Engineer: The target is a bacterial FkbP-type 22 kDa peptidyl-prolyl cis-trans isomerase: MTTPTFDTIEAQASYGIGLQVGQQLSESGLEGLLPEALVAGIADALEGKHPAVPVDVVHRALREIHERADAVRRQRFQTMAAEGVKYLEEKRQKRRCK

The starting design is an antibody Fv: VH: QVQLQQSGPRLVRPSQTLSLTCAISGDSISKGLAEWSWIRQSPSRGLEWLGRTLYFVKWNNKYAVSVESRITVNPDTSRNQFTLQLNSVTPEDTALYYCAREGYDDDTDELLFYWGQGTLVTVSS VL: QSALTQPASVSGSPGQSITISCTGTSSDVRRYAYIHWYQQHPDKAPKVLLYEDSKRPSGVSSRFSGSKSGNTASLTISGLQAEDQADYHCQSTSFFSRSVFGGGTKLTVL

Backbone model:
Amino acid sequence: MTTPTFDTIEAQASYGIGLQVGQQLSESGLEGLLPEALVAGIADALEGKHPAVPVDVVHRALREIHERADAVRRQRFQTMAAEGVKYLEEKRQKRRCK
Amino acid sequence: QVQLQQSGPRLVRPSQTLSLTCAISGDSISKGLAEWSWIRQSPSRGLEWLGRTLYFVKWNNKYAVSVESRITVNPDTSRNQFTLQLNSVTPEDTALYYCAREGYDDDTDELLFYWGQGTLVTVSS
Amino acid sequence: QSALTQPASVSGSPGQSITISCTGTSSDVRRYAYIHWYQQHPDKAPKVLLYEDSKRPSGVSSRFSGSKSGNTASLTISGLQAEDQADYHCQSTSFFSRSVFGGGTKLTVL
């Protein structure tokens, strides 16, 4: 029930950077991102650690999650285009009857 | 089959902007996580990575420190190409310029490399 | 920041094994970075021999192998052949940062 305390300039700036990253990711269409894993990756990179997950495994995971998001975007556009075509055809048929 | 076809001027005057284009066939520039790079080669400096763009969530650019104040790499999705702009050139920018693609094959997970034919650019008065 | 150091030249006789080194900082060689190796014959674009430290593309001879220890990556060519005479380049690349090439190594087959 307690609110996290970010009362130093460094903590407040870090939190703000986190909000920007989170907003960009929420707009990305990537699904199933885990905040704890994101934070761990950021912390490891800032500390200069070797990756906890082999880099080729990371690349494969990023490709897969990107392709899933891209497939959803393509299907959404196809659905919107089909609905637009249907709407125009219904309006054209209505004009002919009149 | 991916092919990269380069175009652009072969002679540029000092202080002008060098602009090169790399047209892509056999693949989409928007294919995620493929890296689209510019690399140059000269006798005095060898191979020099200049920068790249890639698409993940949005277009992401990285540039070599030596040129980052002067360089821009721009993707053009409508023409399926990407460009290099290098401002304020000097004779030291004379080199053979390559565009390149680095990306994984979806079926084999092999990392595939494609290079353009190269464009020799001379910077001279 | 020319971060990768290669010997300017190496030489060997047919049938021998030779090794070309590529040395940089921890961030260039170990941390989040992969090393690619390229072979370049005169007047041709570089051709990848090894990617991601030691992986061999389809069509590249098993005579080419790669390894990494500490801040040094190594390309080993076994059973040296005349057609191996070329320039060899290492490249450090990172998923998250800039890439850099080594200075290149001219291999002479005696």

How does it sit?

Analyst: Its heavy chain (HC) meets the target helix carrying His59, Leu62, Arg63 and His66, and reaches target Ser28 and Leu30. Its light chain (LC) touches that helix too, along with the target's Gly48 to Pro51 loop. Numbering is sequential along each chain. Every structure, gain, loss and neutral effect here is a computational estimate rather than a measurement. The template is the best design so far.

Engineer: Does the binder bind better with HC lysine 58 to histidine and LC arginine 30 to histidine?

Analyst: No, it is predicted to bind about the same, so the template stays. HC position 58, in CDR-H2, has no steady target contact either way. In CDR-L1, LC Arg30 rests against target His50 and its replacement does not, which suggests that contact contributes little.

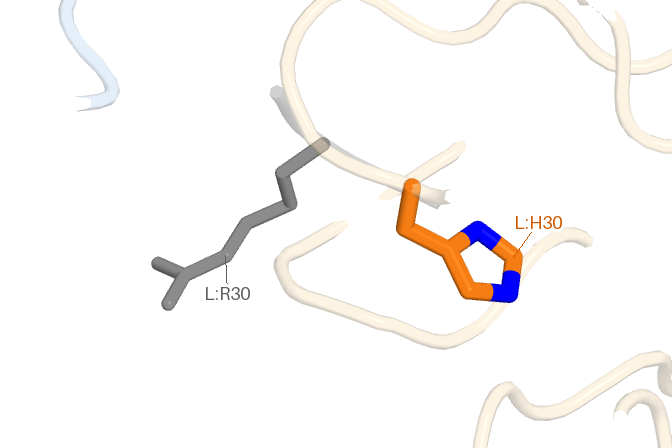
LC arginine 30 to histidine, with the old binder laid onto the new pose, shows the old side chain gray and the new orange, with no target residue (blue in other close-ups) near enough to draw. Dashes in these pictures mark polar contacts in a single prediction; the text counts only contacts that most of the models share.

Engineer: Describe the change in predicted affinity from HC leucine 33 to tyrosine.

Analyst: Predicted affinity falls. HC Leu33, in CDR-H1, lies against target Leu62 and Arg63. The mutant cannot be placed reliably, so it is only an inference that a bulky, rigid ring fits there less well.

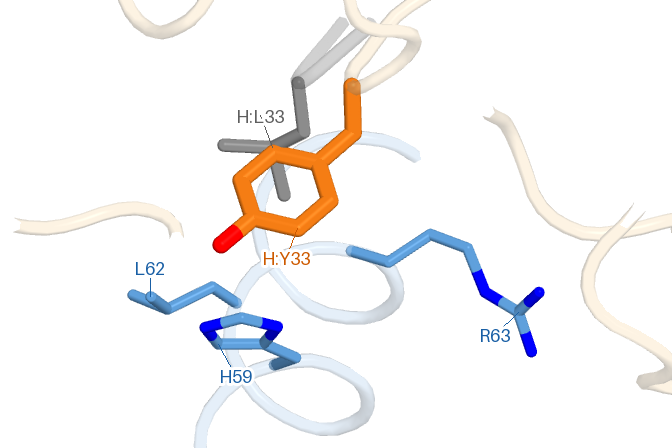
HC leucine 33 to tyrosine is shown with target His59, Leu62 and Arg63.

Engineer: Evaluate the effect of HC leucine 33 to asparagine.

Analyst: Computed affinity decreases sharply, and again the pose is uncertain. Asparagine is close to leucine in size but polar, so it is probably a poor partner for target Leu62 and the hydrocarbon stem of Arg63.

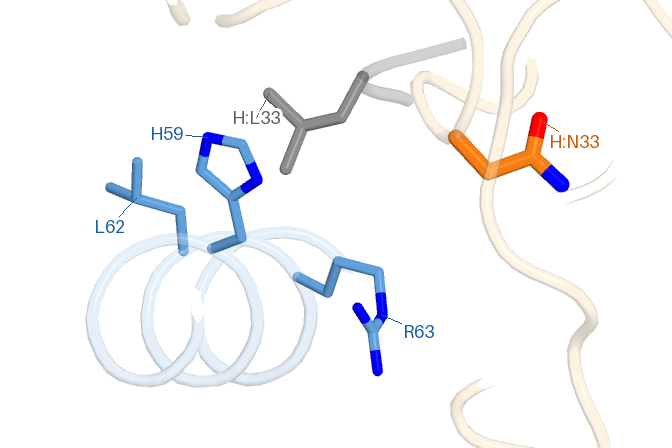
HC leucine 33 to asparagine is laid onto the earlier pose beside target His59, Leu62 and Arg63.

Engineer: Does the HC tyrosine 104 to glutamine mutant bind more tightly than the template?

Analyst: No, predicted binding is weaker. HC Tyr104, in CDR-H3, leans on target His59 and Arg63. Glutamine may lack the broad face needed to cover them, though there is no dependable pose to confirm it.

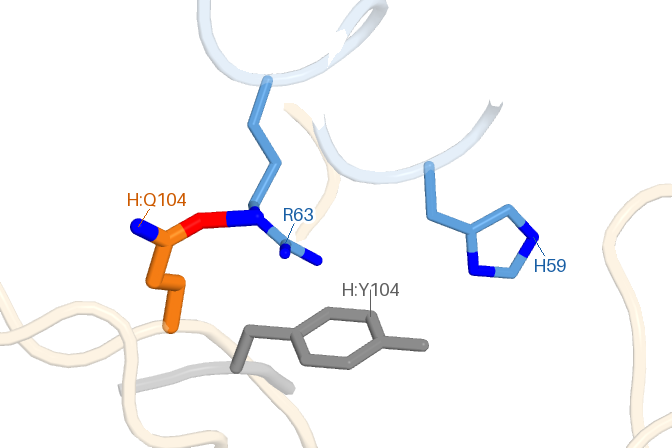
HC tyrosine 104 to glutamine appears with target His59 and Arg63.

Engineer: Suppose I claim HC phenylalanine 56 to tyrosine makes a better binder. Do you agree?

Analyst: I disagree; it is modelled as about equal, and the template stays. Either CDR-H2 ring sits against target Leu30, Leu62 and His66. The hydroxyl adds a hydrogen bond to the target Leu62 backbone, and HC Asp106 gains a salt bridge to target Arg63. The cost of stripping water from these polar groups may cancel the benefit.

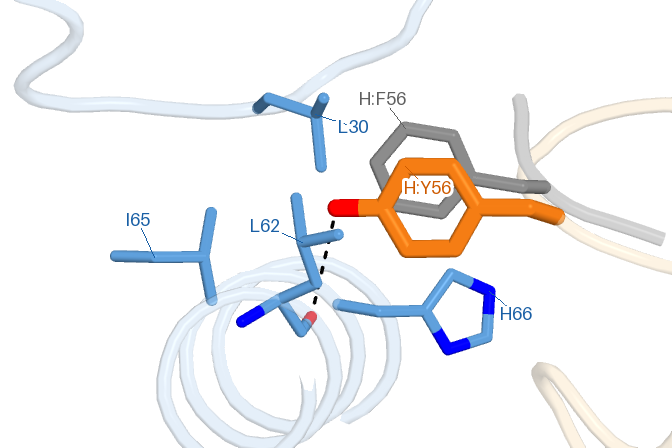
HC phenylalanine 56 to tyrosine is shown with target Leu30, Leu62, Ile65 and His66.

Engineer: Is binding better with HC glycine 103 to aspartate?

Analyst: Yes, it is predicted to be better, and this becomes the template. The CDR-H3 glycine has no lasting target contact, whereas aspartate forms a salt bridge with target Arg63. That arginine leaves HC Tyr104 and Asp109, hydrogen-bonds to the HC Gly32 backbone and comes near the like-charged HC Lys31. The new pairing apparently outweighs the losses and any repulsion.

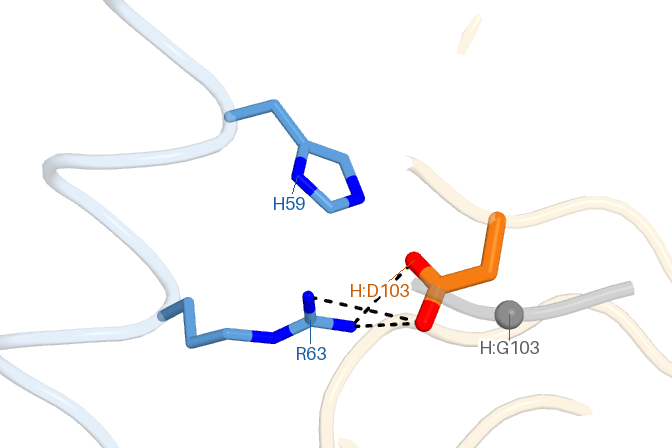
HC glycine 103 to aspartate appears with target His59 and Arg63.

Engineer: How does predicted affinity change with HC valine 57 to alanine plus HC aspartate 103 to glutamine?

Analyst: Predicted affinity falls. In CDR-H2, alanine still touches target Ser28 but loses valine's contact with Leu30 and backbone hydrogen bond to His66. Neutral glutamine gives up the salt bridge to target Arg63, and the pose shifts. Either replacement could be responsible.

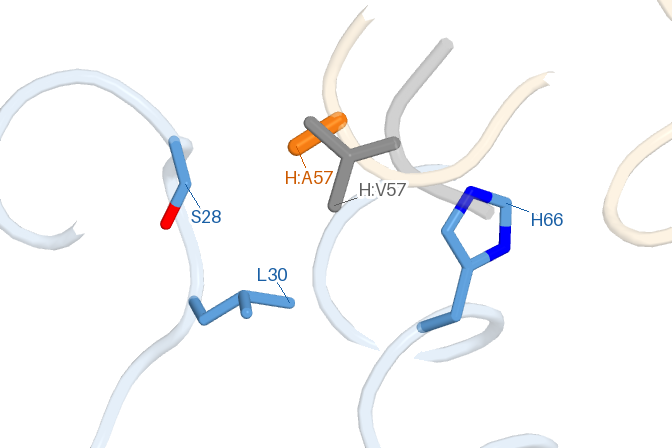
HC valine 57 to alanine is shown with target Ser28, Leu30 and His66.

Engineer: Evaluate HC leucine 33 to tyrosine together with LC phenylalanine 95 to leucine.

Analyst: Modelled affinity decreases. HC Tyr33 keeps leucine's contacts with target His59 and Leu62 but loses Arg63. In CDR-L3, LC Phe95 presses on target His59 and Leu62, while leucine only grazes Val55 and His59. The tyrosine is unfavorable alone on the earlier template, so the LC replacement's share is unclear.

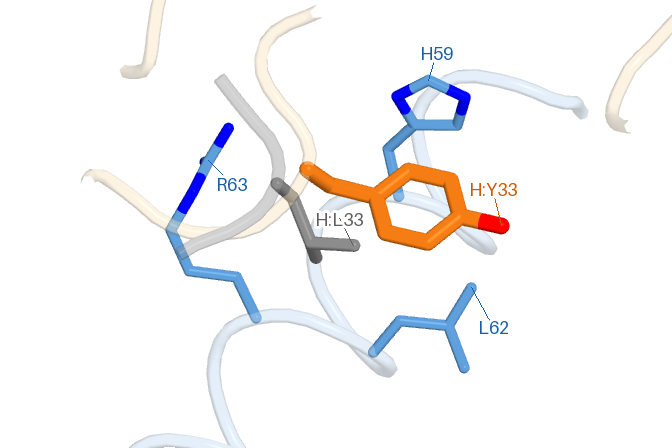
HC leucine 33 to tyrosine appears with target His59, Leu62 and Arg63.

Engineer: Does the HC leucine 33 to glycine mutant bind more tightly?

Analyst: No, binding is expected to be far weaker. Glycine removes the side chain that lies against target His59, Leu62 and Arg63. That probably leaves a hollow in the interface, although the mutant's placement is uncertain.

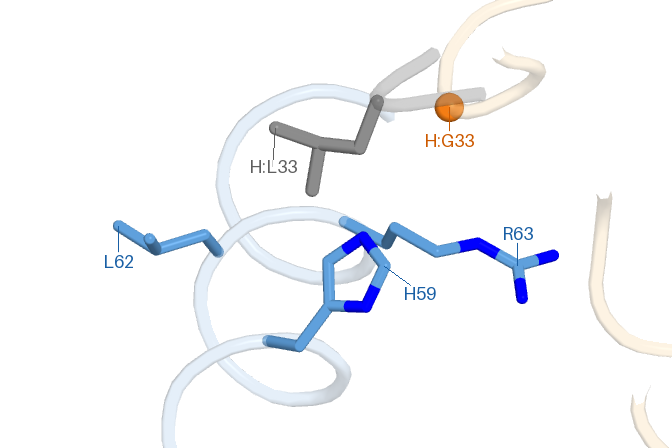
HC leucine 33 to glycine is shown with target His59, Leu62 and Arg63.

Engineer: HC aspartate 109 to glycine with LC tyrosine 32 to tryptophan makes a better binder: agree or disagree?

Analyst: Agree; it is predicted to bind better, and both replacements enter the template. In CDR-H3, glycine surrenders a salt bridge to target Arg60 and just brushes Asp56. In CDR-L1, tryptophan lies on target Gly48, whereas tyrosine lies on Pro51. The LC Ala33 backbone gains a hydrogen bond to target His50, and HC Tyr104 reaches target Val55. The loops may settle more snugly, but neither replacement can take sole credit.

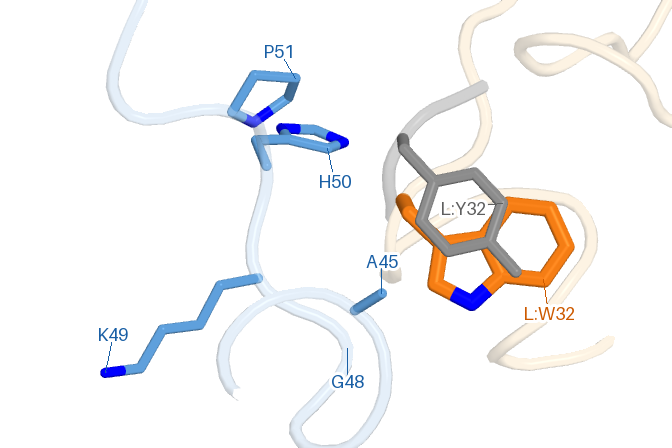
LC tyrosine 32 to tryptophan appears with target Ala45, Gly48, Lys49, His50 and Pro51.

Engineer: Does it bind better with HC glycine 32 to tyrosine and LC tryptophan 32 to tyrosine?

Analyst: No, the prediction is worse. HC Tyr32, in CDR-H1, keeps the backbone hydrogen bond to target Arg63, adds packing against Arg63, His66 and Glu67, and hydrogen-bonds to Asp70. The LC replacement trades target Gly48 for Pro51 again. Losing tryptophan or glycine's flexibility might be costly, but the contacts alone do not explain the result.

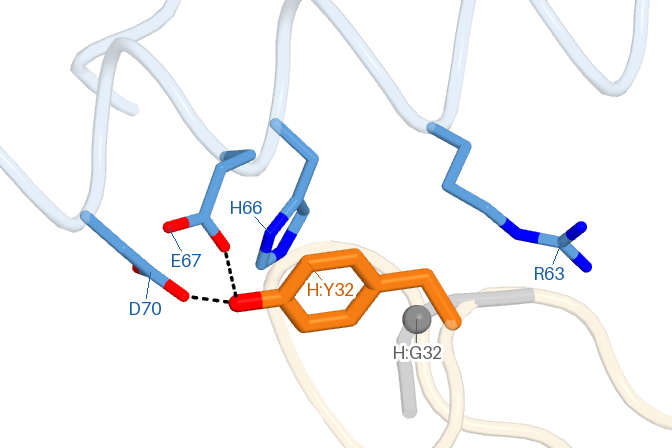
HC glycine 32 to tyrosine is shown with target Arg63, His66, Glu67 and Asp70.

Engineer: Describe the change from LC phenylalanine 96 to histidine.

Analyst: Predicted affinity holds steady, so the template stays. The CDR-L3 phenylalanine touches target Leu62, while histidine scarcely reaches His59. LC Trp32 moves from target Gly48 to Pro51, and the LC backbone loses its hydrogen bonds to target His50. This part of the interface seems to tolerate rearrangement.

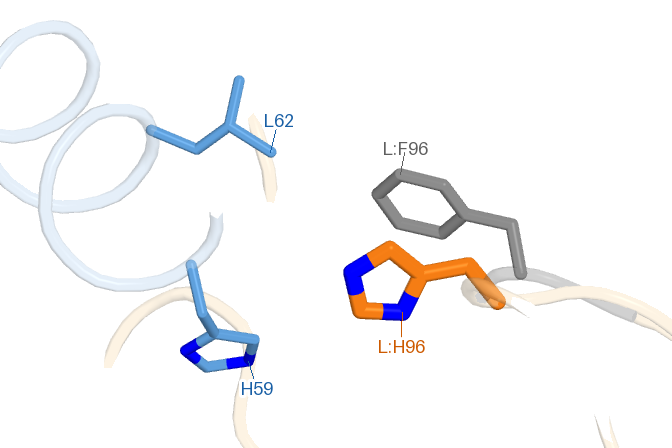
LC phenylalanine 96 to histidine appears with target His59 and Leu62.

Engineer: Evaluate HC leucine 33 to glycine on the current template.

Analyst: Computed affinity decreases greatly. The backbone hydrogen bond to target His59 survives, but packing against His59 and Leu62 disappears, and LC Phe95 also loses target His59. That points to the side chain as this position's main contribution.

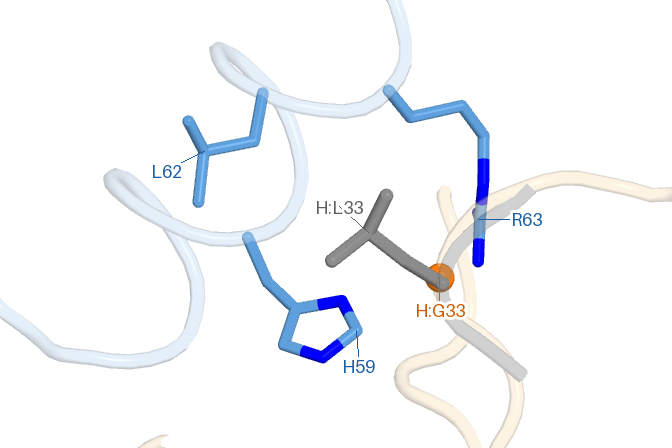
HC leucine 33 to glycine is drawn beside target His59, Leu62 and Arg63.

Engineer: Does the mutant with LC tryptophan 32 to leucine and LC phenylalanine 96 to tyrosine bind more tightly?

Analyst: No, predicted binding is essentially unchanged, and neither is kept. LC Leu32 meets target Ala45 and Pro51 instead of Gly48. LC Tyr96 retains target Leu62 and adds packing and a hydrogen bond with His59. Meanwhile LC Arg31, Ala33 and Tyr34 lose target His50, so gains and losses may balance.

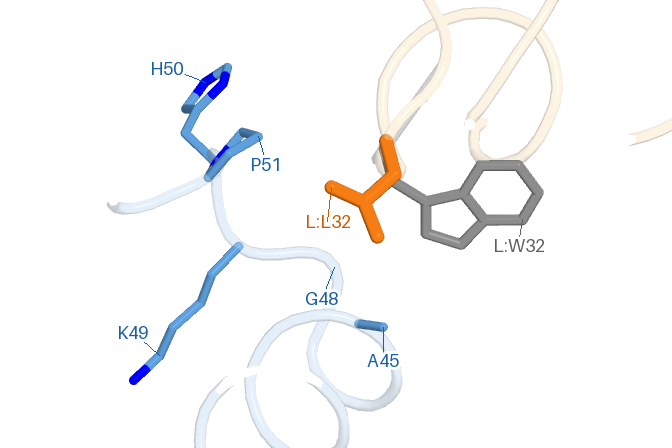
LC tryptophan 32 to leucine is shown with target Ala45, Gly48, Lys49, His50 and Pro51.

Engineer: Would you agree that HC leucine 33 to methionine makes a better binder?

Analyst: I agree; it is modelled to bind better and becomes the template. Methionine keeps the backbone hydrogen bond to target His59 and the packing against His59 and Leu62, and also reaches Arg63. LC Glu52 gains contact with target Val55. A longer, flexible, nonpolar side chain plausibly follows the helix surface more closely.

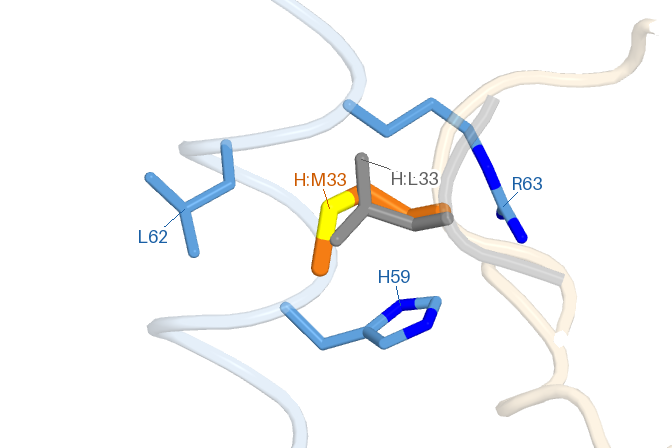
HC leucine 33 to methionine appears with target His59, Leu62 and Arg63.

Engineer: Which design is best overall?

Analyst: The one carrying HC Met33, Asp103 and Gly109 with LC Trp32. It is predicted to bind far better than the start, with moderate confidence in its modelled interface: VH: QVQLQQSGPRLVRPSQTLSLTCAISGDSISKGMAEWSWIRQSPSRGLEWLGRTLYFVKWNNKYAVSVESRITVNPDTSRNQFTLQLNSVTPEDTALYYCAREDYDDDTGELLFYWGQGTLVTVSS VL: QSALTQPASVSGSPGQSITISCTGTSSDVRRWAYIHWYQQHPDKAPKVLLYEDSKRPSGVSSRFSGSKSGNTASLTISGLQAEDQADYHCQSTSFFSRSVFGGGTKLTVL

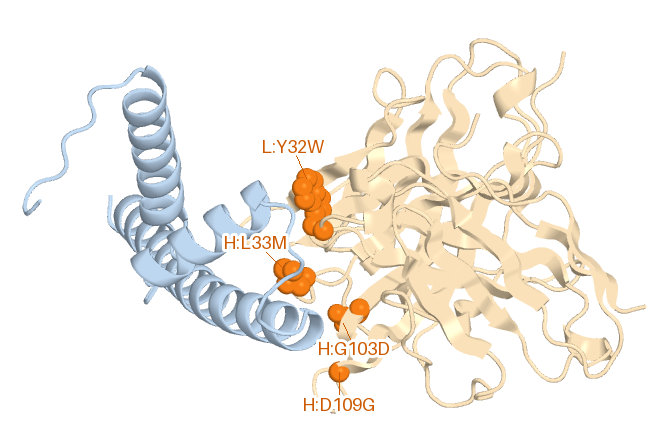
The whole final complex shows the target pale blue, the binder pale orange and the side chains that differ from the start as orange spheres.

Engineer: What does this target want from a binder?

Analyst: The predictions favor nonpolar cover around target His59 and Leu62, with a negative charge beside Arg63. That means methionine ahead of leucine at HC 33, aspartate at HC 103, and tyrosine over glutamine at HC 104. Phenylalanine or tyrosine serves at HC 56.

Support for HC Val57, LC Phe95, and HC Gly109 with LC Trp32 comes only from paired replacements. HC 58, LC 30 and LC 96 appear tolerant of those tried. Avoid tyrosine and especially glycine or asparagine at HC 33, and do not assume that extra contacts or hydrogen bonds will raise predicted affinity.